Engineer: What surface does this nanobody cover on its target, a bacterial FprA family A-type flavoprotein?

Target: MRKVAIVYTTQTGETEKMAESIADGVRAAGGEATLMKMEDVKDPAILNDFDAIALGSPTQEAKEIPAAAEFMERLAASGVTGKYCNAFGSYGWSGEAPYHLALKAERECGMKMIGEPLKAQQGIRDTDLDVCRAFGMKMVFGE

Starting nanobody: DVQLVESGGGLVQPGGSLRLSCAASESISSFNILAWYRQGPGEQRELVAVIFNDGETKYADSVKGRFTISRDNAKNMVYLLMSNLRPEDTAVYYCNRSVNYPWGQGTQVTVSS

This is the structural model for those sequences.
């Protein structure tokens, strides 16, 4: 049974909706999903108990929001490494945050990236949430 | 509003084969997830196989190498080809596009000598 941490930050609640649907997908695939706010994870060493990590941030000004940038610095400094990983987030215009998180996770944290980062335009639709559930299922099955 | 109707179940001997069908009431070409689940007597519903819109498939360990999921978008059909059936495969089989969508009635598969 794969344990998946879904670690995210949100501003308008749209990235949170994505995270919740990813958790639904993880559970539907027989995995265990744990949702955590990046702001609440002061010591990333708790992530050593998980097999996979989904990282989530909305995009503002073509990058992840400050809470996500700060979390990624803590993660990189923590020594947590070698986890299956992917990234997601909502956007208004461009949606760079998931790609920046994925790059940092791979290069700075040594994570094993599984698939393409997921972005969804604000005004999240049911079809976007279905894609999030598929993303969550792939967090369980991906290698 | 999408209706998914399962069929093709039946009684089969161990080692036998069945093909389950799932007919959709509208186009499935945009569905990102199509999956088969099963629920045995006194058990929780479990994922058996999933097919994604890009054609990638994944299987529960208990059925790998024996079951094949496929989709035919032109016919709005999802299939589960089951081979080398075992008594532990006895269950009601359900097709669904997501856990957040209503479940159908399912189709009973009984594997017994």
């Amino acid at each position: 049974m794969r344990k998946v941490a879904i670690v995210y930050t949100t501003q308008t609640g749209e990235t949170e909706k994505m995270a919740e649907s990813i958790a639904d997908g993880v559970r539907a695939a027989g995995g265990e999903a744990t949702l955590m706010k990046m702001e609440d994870v002061k010591d990333p060493a708790i992530l050593n108990d998980f097999d996979a990590i989904a990282l989530g941030s909305p995009t503002q000004e073509a990058k992840e929001i400050p809470a996500a940038a700060e979390f990624m610095e803590r993660l990189a400094a923590s020594g947590v490494t070698g986890k299956y990983c992917n990234a997601f987030g909502s956007y208004g215009w461009s949606g760079e945050a998931p790609y920046h998180l994925a790059l940092k996770a791979e290069r700075e944290c040594g994570m094993k990236m599984i698939g393409e980062p997921l972005k969804a335009q604000q005004g999240i639709r049911d079809t976007d949430l279905d894609v999030c559930r598929a993303f969550g299922m792939k967090m369980v099955f991906g290698e | 509003d999408v209706q998914l109707v399962e069929s093709g179940g039946g009684l089969v001997q161990p080692g036998g084969s069945l093909r389950l069908s799932c007919a959709a009431s509208e186009s499935i070409s945009s569905f990102n997830i199509l999956a088969w689940y099963r629920q045995g007597p006194g058990e929780q519903r479990e994922l058996v196989a999933v097919i994604f819109n890009d054609g990638e498939t994944k299987y529960a360990d208990s059925v790998k190498g024996r079951f094949t999921i496929s989709r035919d978008n032109a016919k709005n059909m999802v299939y589960l080809l089951m081979s080398n059936l075992r008594p532990e495969d006895t269950a009601v089989y359900y097709c669904n596009r997501s856990v957040n969508y209503p479940w159908g009635q399912g189709t009973q598969v009984t594997v017994s000598s």

Analyst: A helical patch where the target's A28, A29, A134, M137 and F141 lie beside the charged D130, R133 and K138. All structures and binding outcomes here are computed, not measured. Numbering runs sequentially along each chain, without an antibody scheme.

Engineer: The binder's N32, in CDR1, grazes the target's T127, D130, V131 and A134. Might N32G be expected to bind more poorly?

Analyst: Yes, far poorer binding is expected, and no reliable pose emerges. Glycine may loosen the loop. The starting design remains the parent.

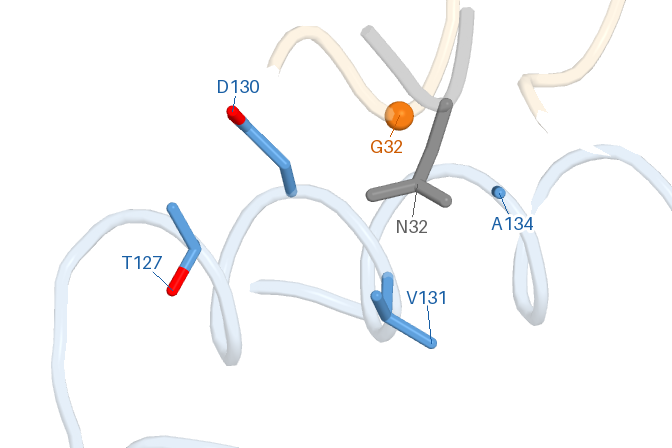
N32G near the target's T127, D130, V131 and A134, with the old side chain gray, the new orange and target residues blue. In every panel, a dashed line is a polar contact in that particular model; some don't hold up in repeat predictions, and the text doesn't count them.

Engineer: V50 in CDR2 rests on the target's M137. After V50A, how well does the nanobody bind?

Analyst: Probably far less well, and its placement becomes uncertain. Alanine may be too short to cover the methionine.

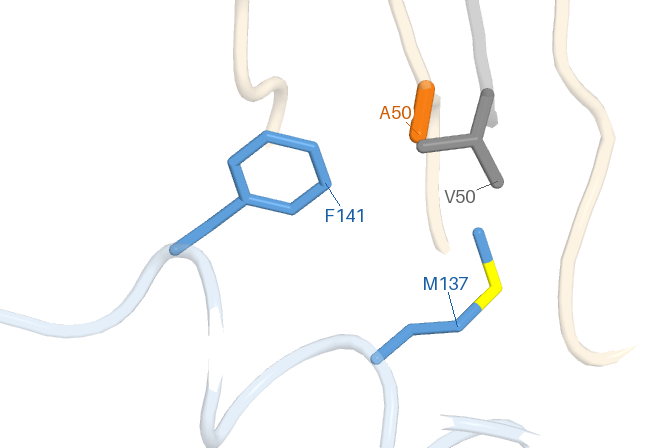
V50A with the target's M137 and F141.

Engineer: Y101 in CDR3 brushes the target's D130. Is predicted binding lower or higher after Y101F?

Analyst: Neither; essentially the same. Phenylalanine makes no lasting contact, so the hydroxyl seems to add little in this parent, which stays.

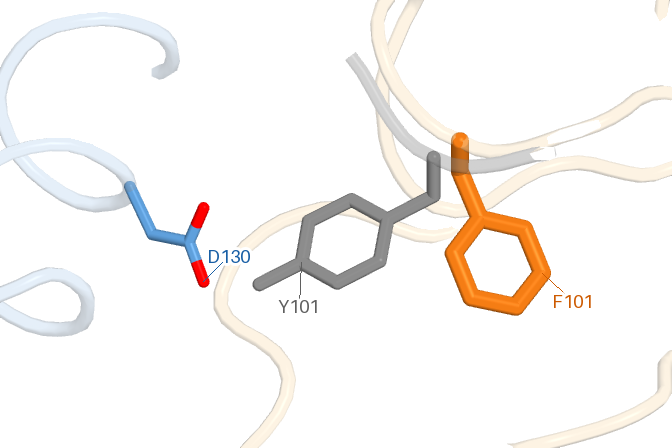
Y101F with the target's D130.

Engineer: N32 and Y101 both lightly touch the target's D130. True or false: with N32A and Y101M together, predicted binding falls.

Analyst: False; it improves, making this candidate the parent. A32 sits against the target's D130 and V131, M101 has no stable contact, and the binder's S98 gains a hydrogen bond to the target's R133. This comparison cannot credit either mutation alone.

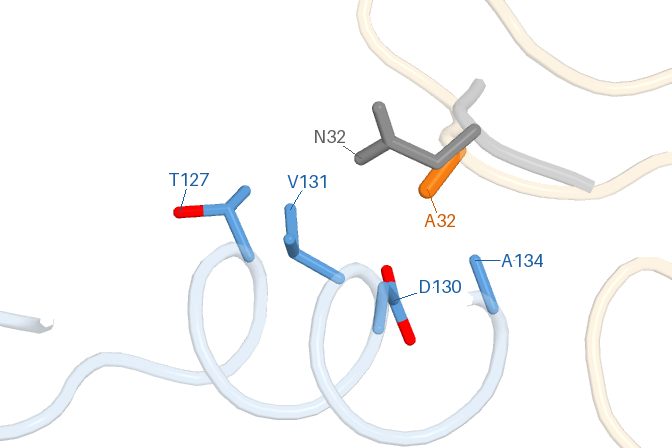
N32A with the target's T127, D130, V131 and A134.

Engineer: N100 in CDR3 hydrogen-bonds to the target's D24 and leans on R133. Might N100D be expected to weaken binding?

Analyst: Yes, poorer binding is expected. Aspartate forms a salt bridge with R133 but loses the bond to D24, probably because it cannot donate a hydrogen bond as the amide does.

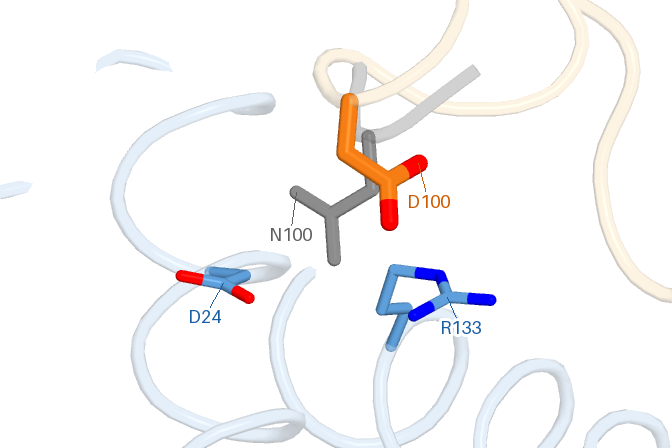
N100D with the target's D24 and R133.

Engineer: F52 in CDR2 covers the target's A134, M137 and K138, while R97 in CDR3 forms a salt bridge with D130. After F52S plus R97E, how does it bind?

Analyst: Probably far less well, with no dependable pose. Removing the ring and facing an acid with an acid could both hurt, but their shares are unclear.

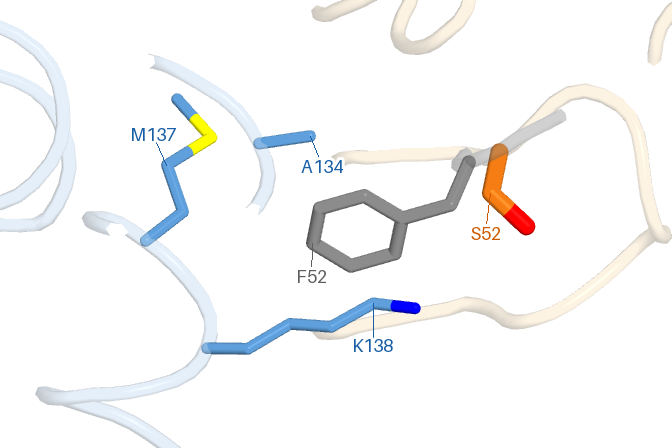
F52S, laid onto the parent's pose, with the target's A134, M137 and K138.

Engineer: Back to N100, which touches the target's D24 and R133. Is predicted binding lower or higher after N100E?

Analyst: Lower. Glutamate also pairs with R133, but brings its negative charge close to D24. With either acid, the neighboring aspartate seems to outweigh the new salt bridge.

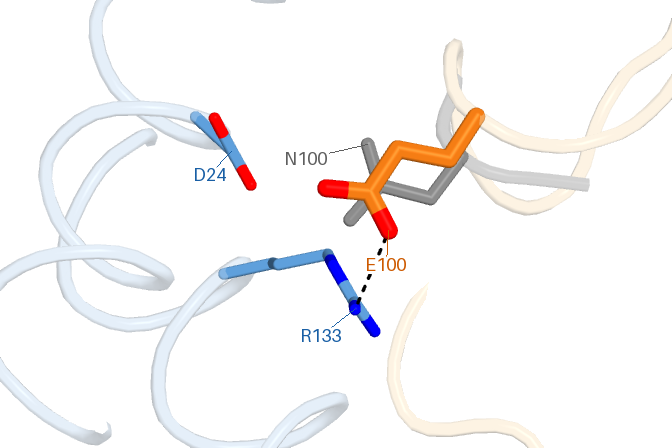
N100E with the target's D24 and R133.

Engineer: R97 pairs with the target's D130. True or false: with R97N, the candidate is predicted to bind less well than the parent.

Analyst: True. Asparagine hardly reaches D130, and the binder's S98 loses its bond to the target's R133. Arginine's length and charge both appear useful.

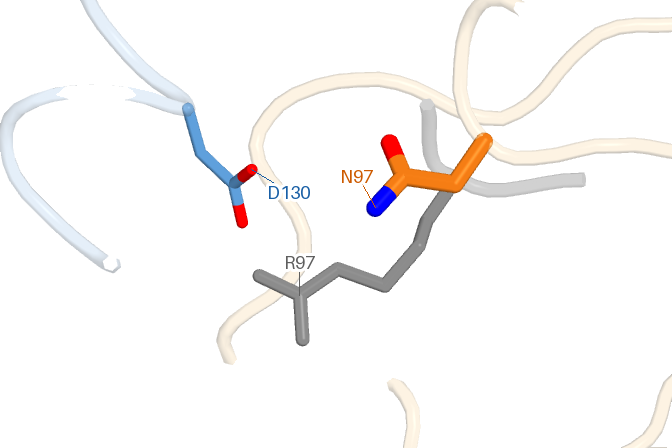
R97N with the target's D130.

Engineer: T57 in CDR2 has no consistent contact with the target. Might T57I be expected to bind more poorly?

Analyst: No; it should bind better, and it becomes the parent. Isoleucine makes no consistent contact either, and the binder's I33 comes off the target's R133, so the contacts don't explain the gain.

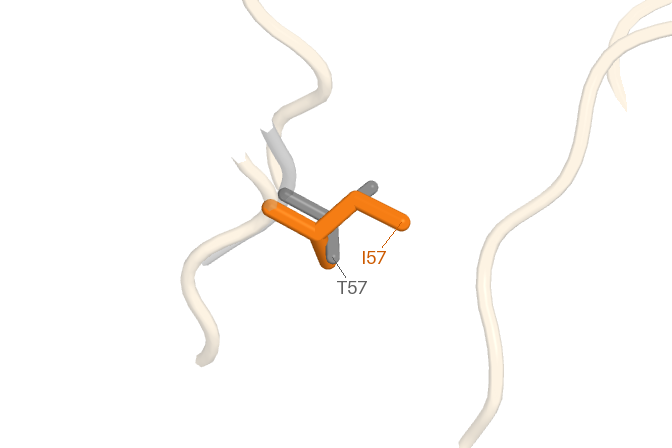
T57I, with no target residue near enough to draw.

Engineer: V99 in CDR3 lies against the target's A28. After V99T, how well does it bind?

Analyst: Probably about as well as before. Threonine keeps that contact, presumably because its branched shape resembles valine's. The parent retains valine.

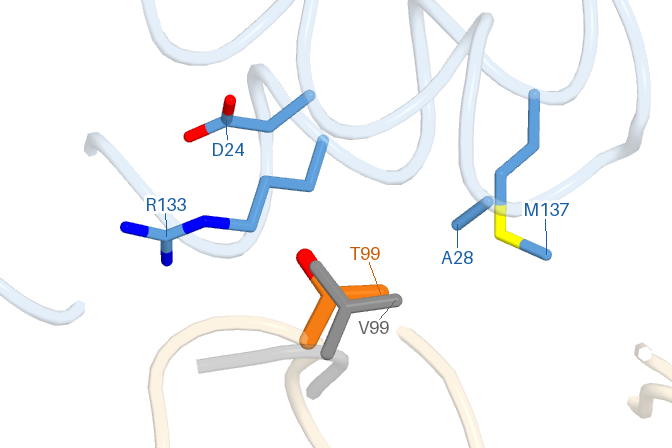
V99T with the target's D24, A28, R133 and M137.

Engineer: F52 spans the target's A134, M137 and K138. Is predicted binding lower or higher after F52D alone?

Analyst: Much lower. Aspartate touches only M137, and the nanobody shifts. Some contacts appear, including a hydrogen bond from the binder's Y37 to the backbone of the target's A28. Others go, including the binder's L47 against the target's F141. A small acid apparently cannot replace a broad ring on this largely nonpolar surface.

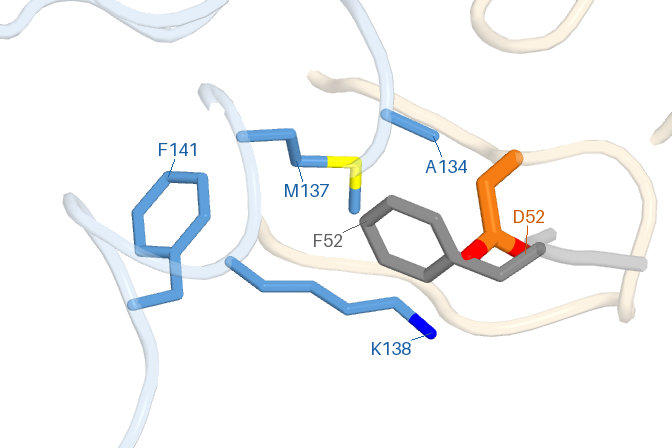
F52D with the target's A134, M137, K138 and F141.

Engineer: Y59 in CDR2 skims the target's F141. True or false: Y59W lowers predicted binding.

Analyst: True. Tryptophan holds no regular contact, though the binder's I33 returns to the target's R133. The larger ring may fit poorly, but the contacts say little.

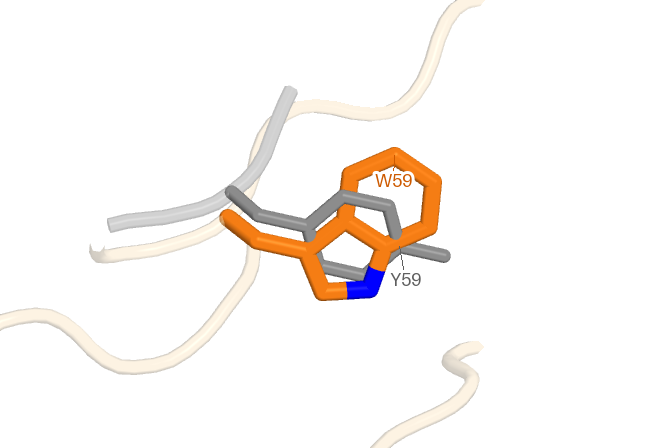
Y59W, with no target residue within drawing range.

Engineer: D54 in CDR2 forms a salt bridge with the target's K138. Might D54E be expected to bind more poorly?

Analyst: No; it should bind better, and the mutation is carried forward. Glutamate keeps the bridge, while the binder's E56 gives up its own to K138 and V99 gains contact with the target's R133. The longer acid may reach the lysine more comfortably.

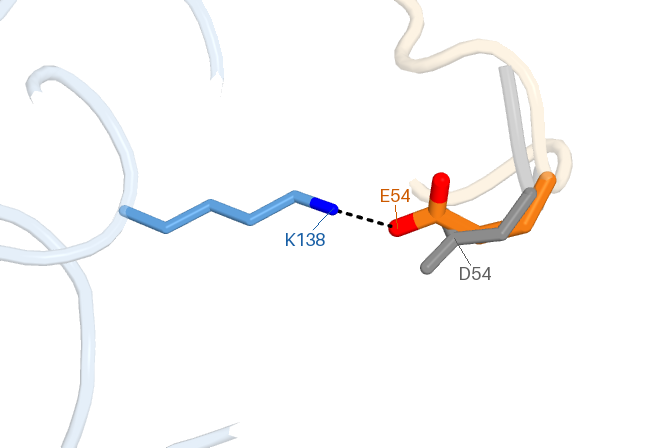
D54E with the target's K138.

Engineer: A32 rests against the target's D130 and V131. After the reversion A32N, how well does it bind?

Analyst: Probably less well. Asparagine touches the same residues, with some contacts rearranged elsewhere. This isolates position 32 and suggests that alanine helped in the earlier double mutation.

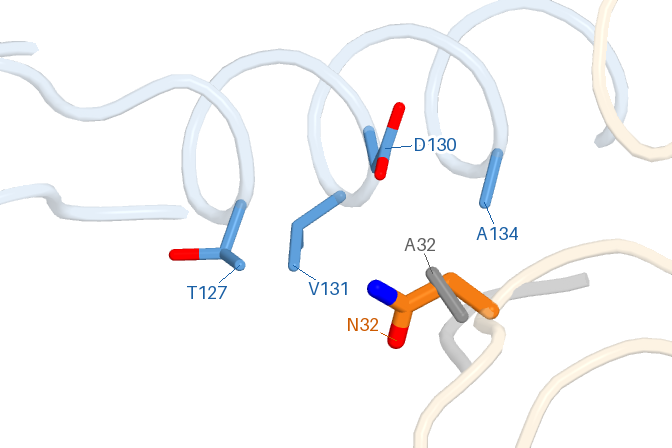
A32N with the target's T127, D130, V131 and A134.

Engineer: With A32 still against the target's D130 and V131, is predicted binding lower or higher after A32L?

Analyst: Far lower. Leucine keeps those contacts and the binder gains others at the target's M137 and K138, but its V99 leaves the target's D24 and R133. The spot may be too tight for leucine.

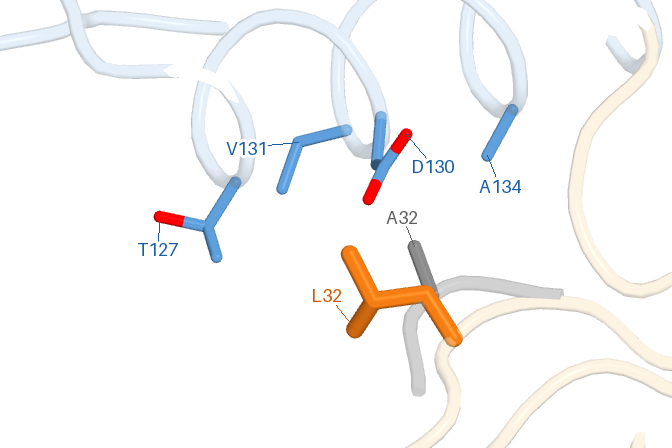
A32L with the target's T127, D130, V131 and A134.

Engineer: True or false: with A32P at that same contact, it is predicted to bind less well than the parent.

Analyst: True. Proline still meets the target's D130 and V131, and the binder's L47 and V50 gain contact with the target's M137, but its ring may distort the loop. Alanine plausibly offers a small side chain without glycine's freedom or proline's constraint.

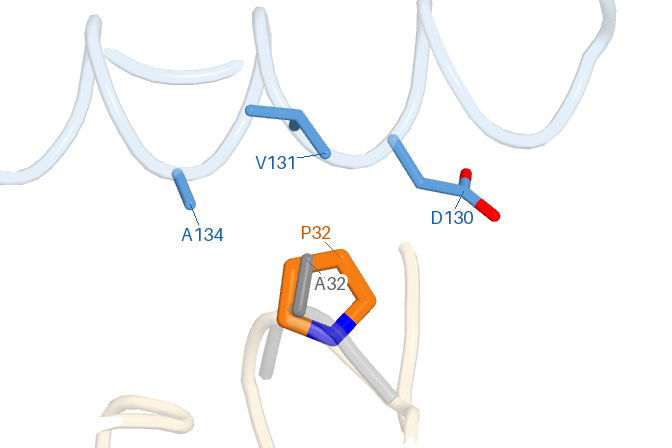
A32P with the target's D130, V131 and A134.

Engineer: M101 has no stable contact with the target. Might the reversion M101Y be expected to bind more poorly?

Analyst: No; it should bind better, and it becomes the parent. Tyrosine now lies against the target's D130 and hydrogen-bonds to it. The binder's I33 gains the target's R133, and L47 and V50 gain M137, while V99 leaves D24 and R133. Since Y101F made little difference earlier, the hydroxyl's value may depend on the surrounding mutations.

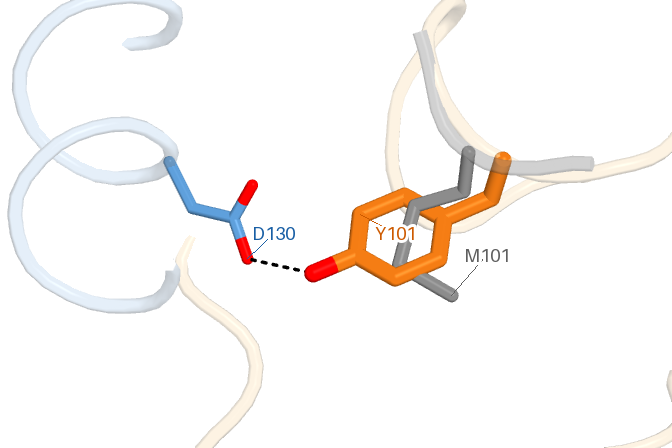
M101Y with the target's D130.

Engineer: Which design is best overall?

Analyst: That last candidate, carrying N32A, D54E and T57I. It is predicted to bind far better than the start, with a confidently modelled interface.

Final nanobody: DVQLVESGGGLVQPGGSLRLSCAASESISSFAILAWYRQGPGEQRELVAVIFNEGEIKYADSVKGRFTISRDNAKNMVYLLMSNLRPEDTAVYYCNRSVNYPWGQGTQVTVSS

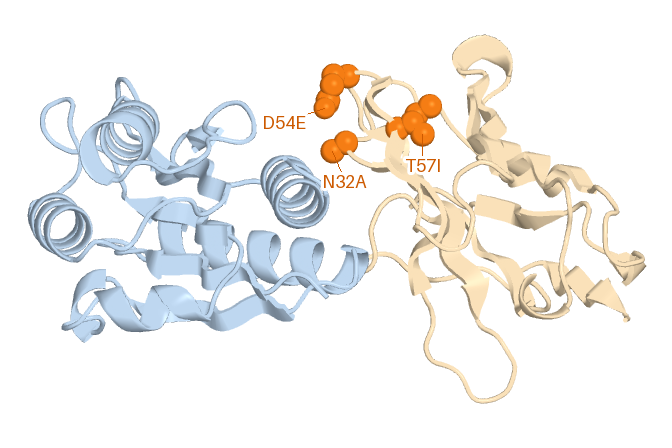
The final complex, with the target pale blue, the binder pale orange and side chains that differ from the start as orange spheres.

Engineer: What does this target want from a binder?

Analyst: The predictions favor a nonpolar center over the target's M137, supplied by the binder's I33, L47, V50 and aromatic F52, although 33 and 47 go untested. Around it, they favor R97 and Y101 facing the target's D130, glutamate at 54 reaching K138, and a neutral amide at 100 beside R133 and D24. Alanine suits 32, valine or threonine serves at 99, and isoleucine is preferred at 57 for unclear reasons.

They disfavor shrinking the binder's V50, putting small polar residues at 52, removing the charge at 97, placing an acid at 100 or tryptophan at 59, and using glycine, proline or anything as large as asparagine or leucine at 32.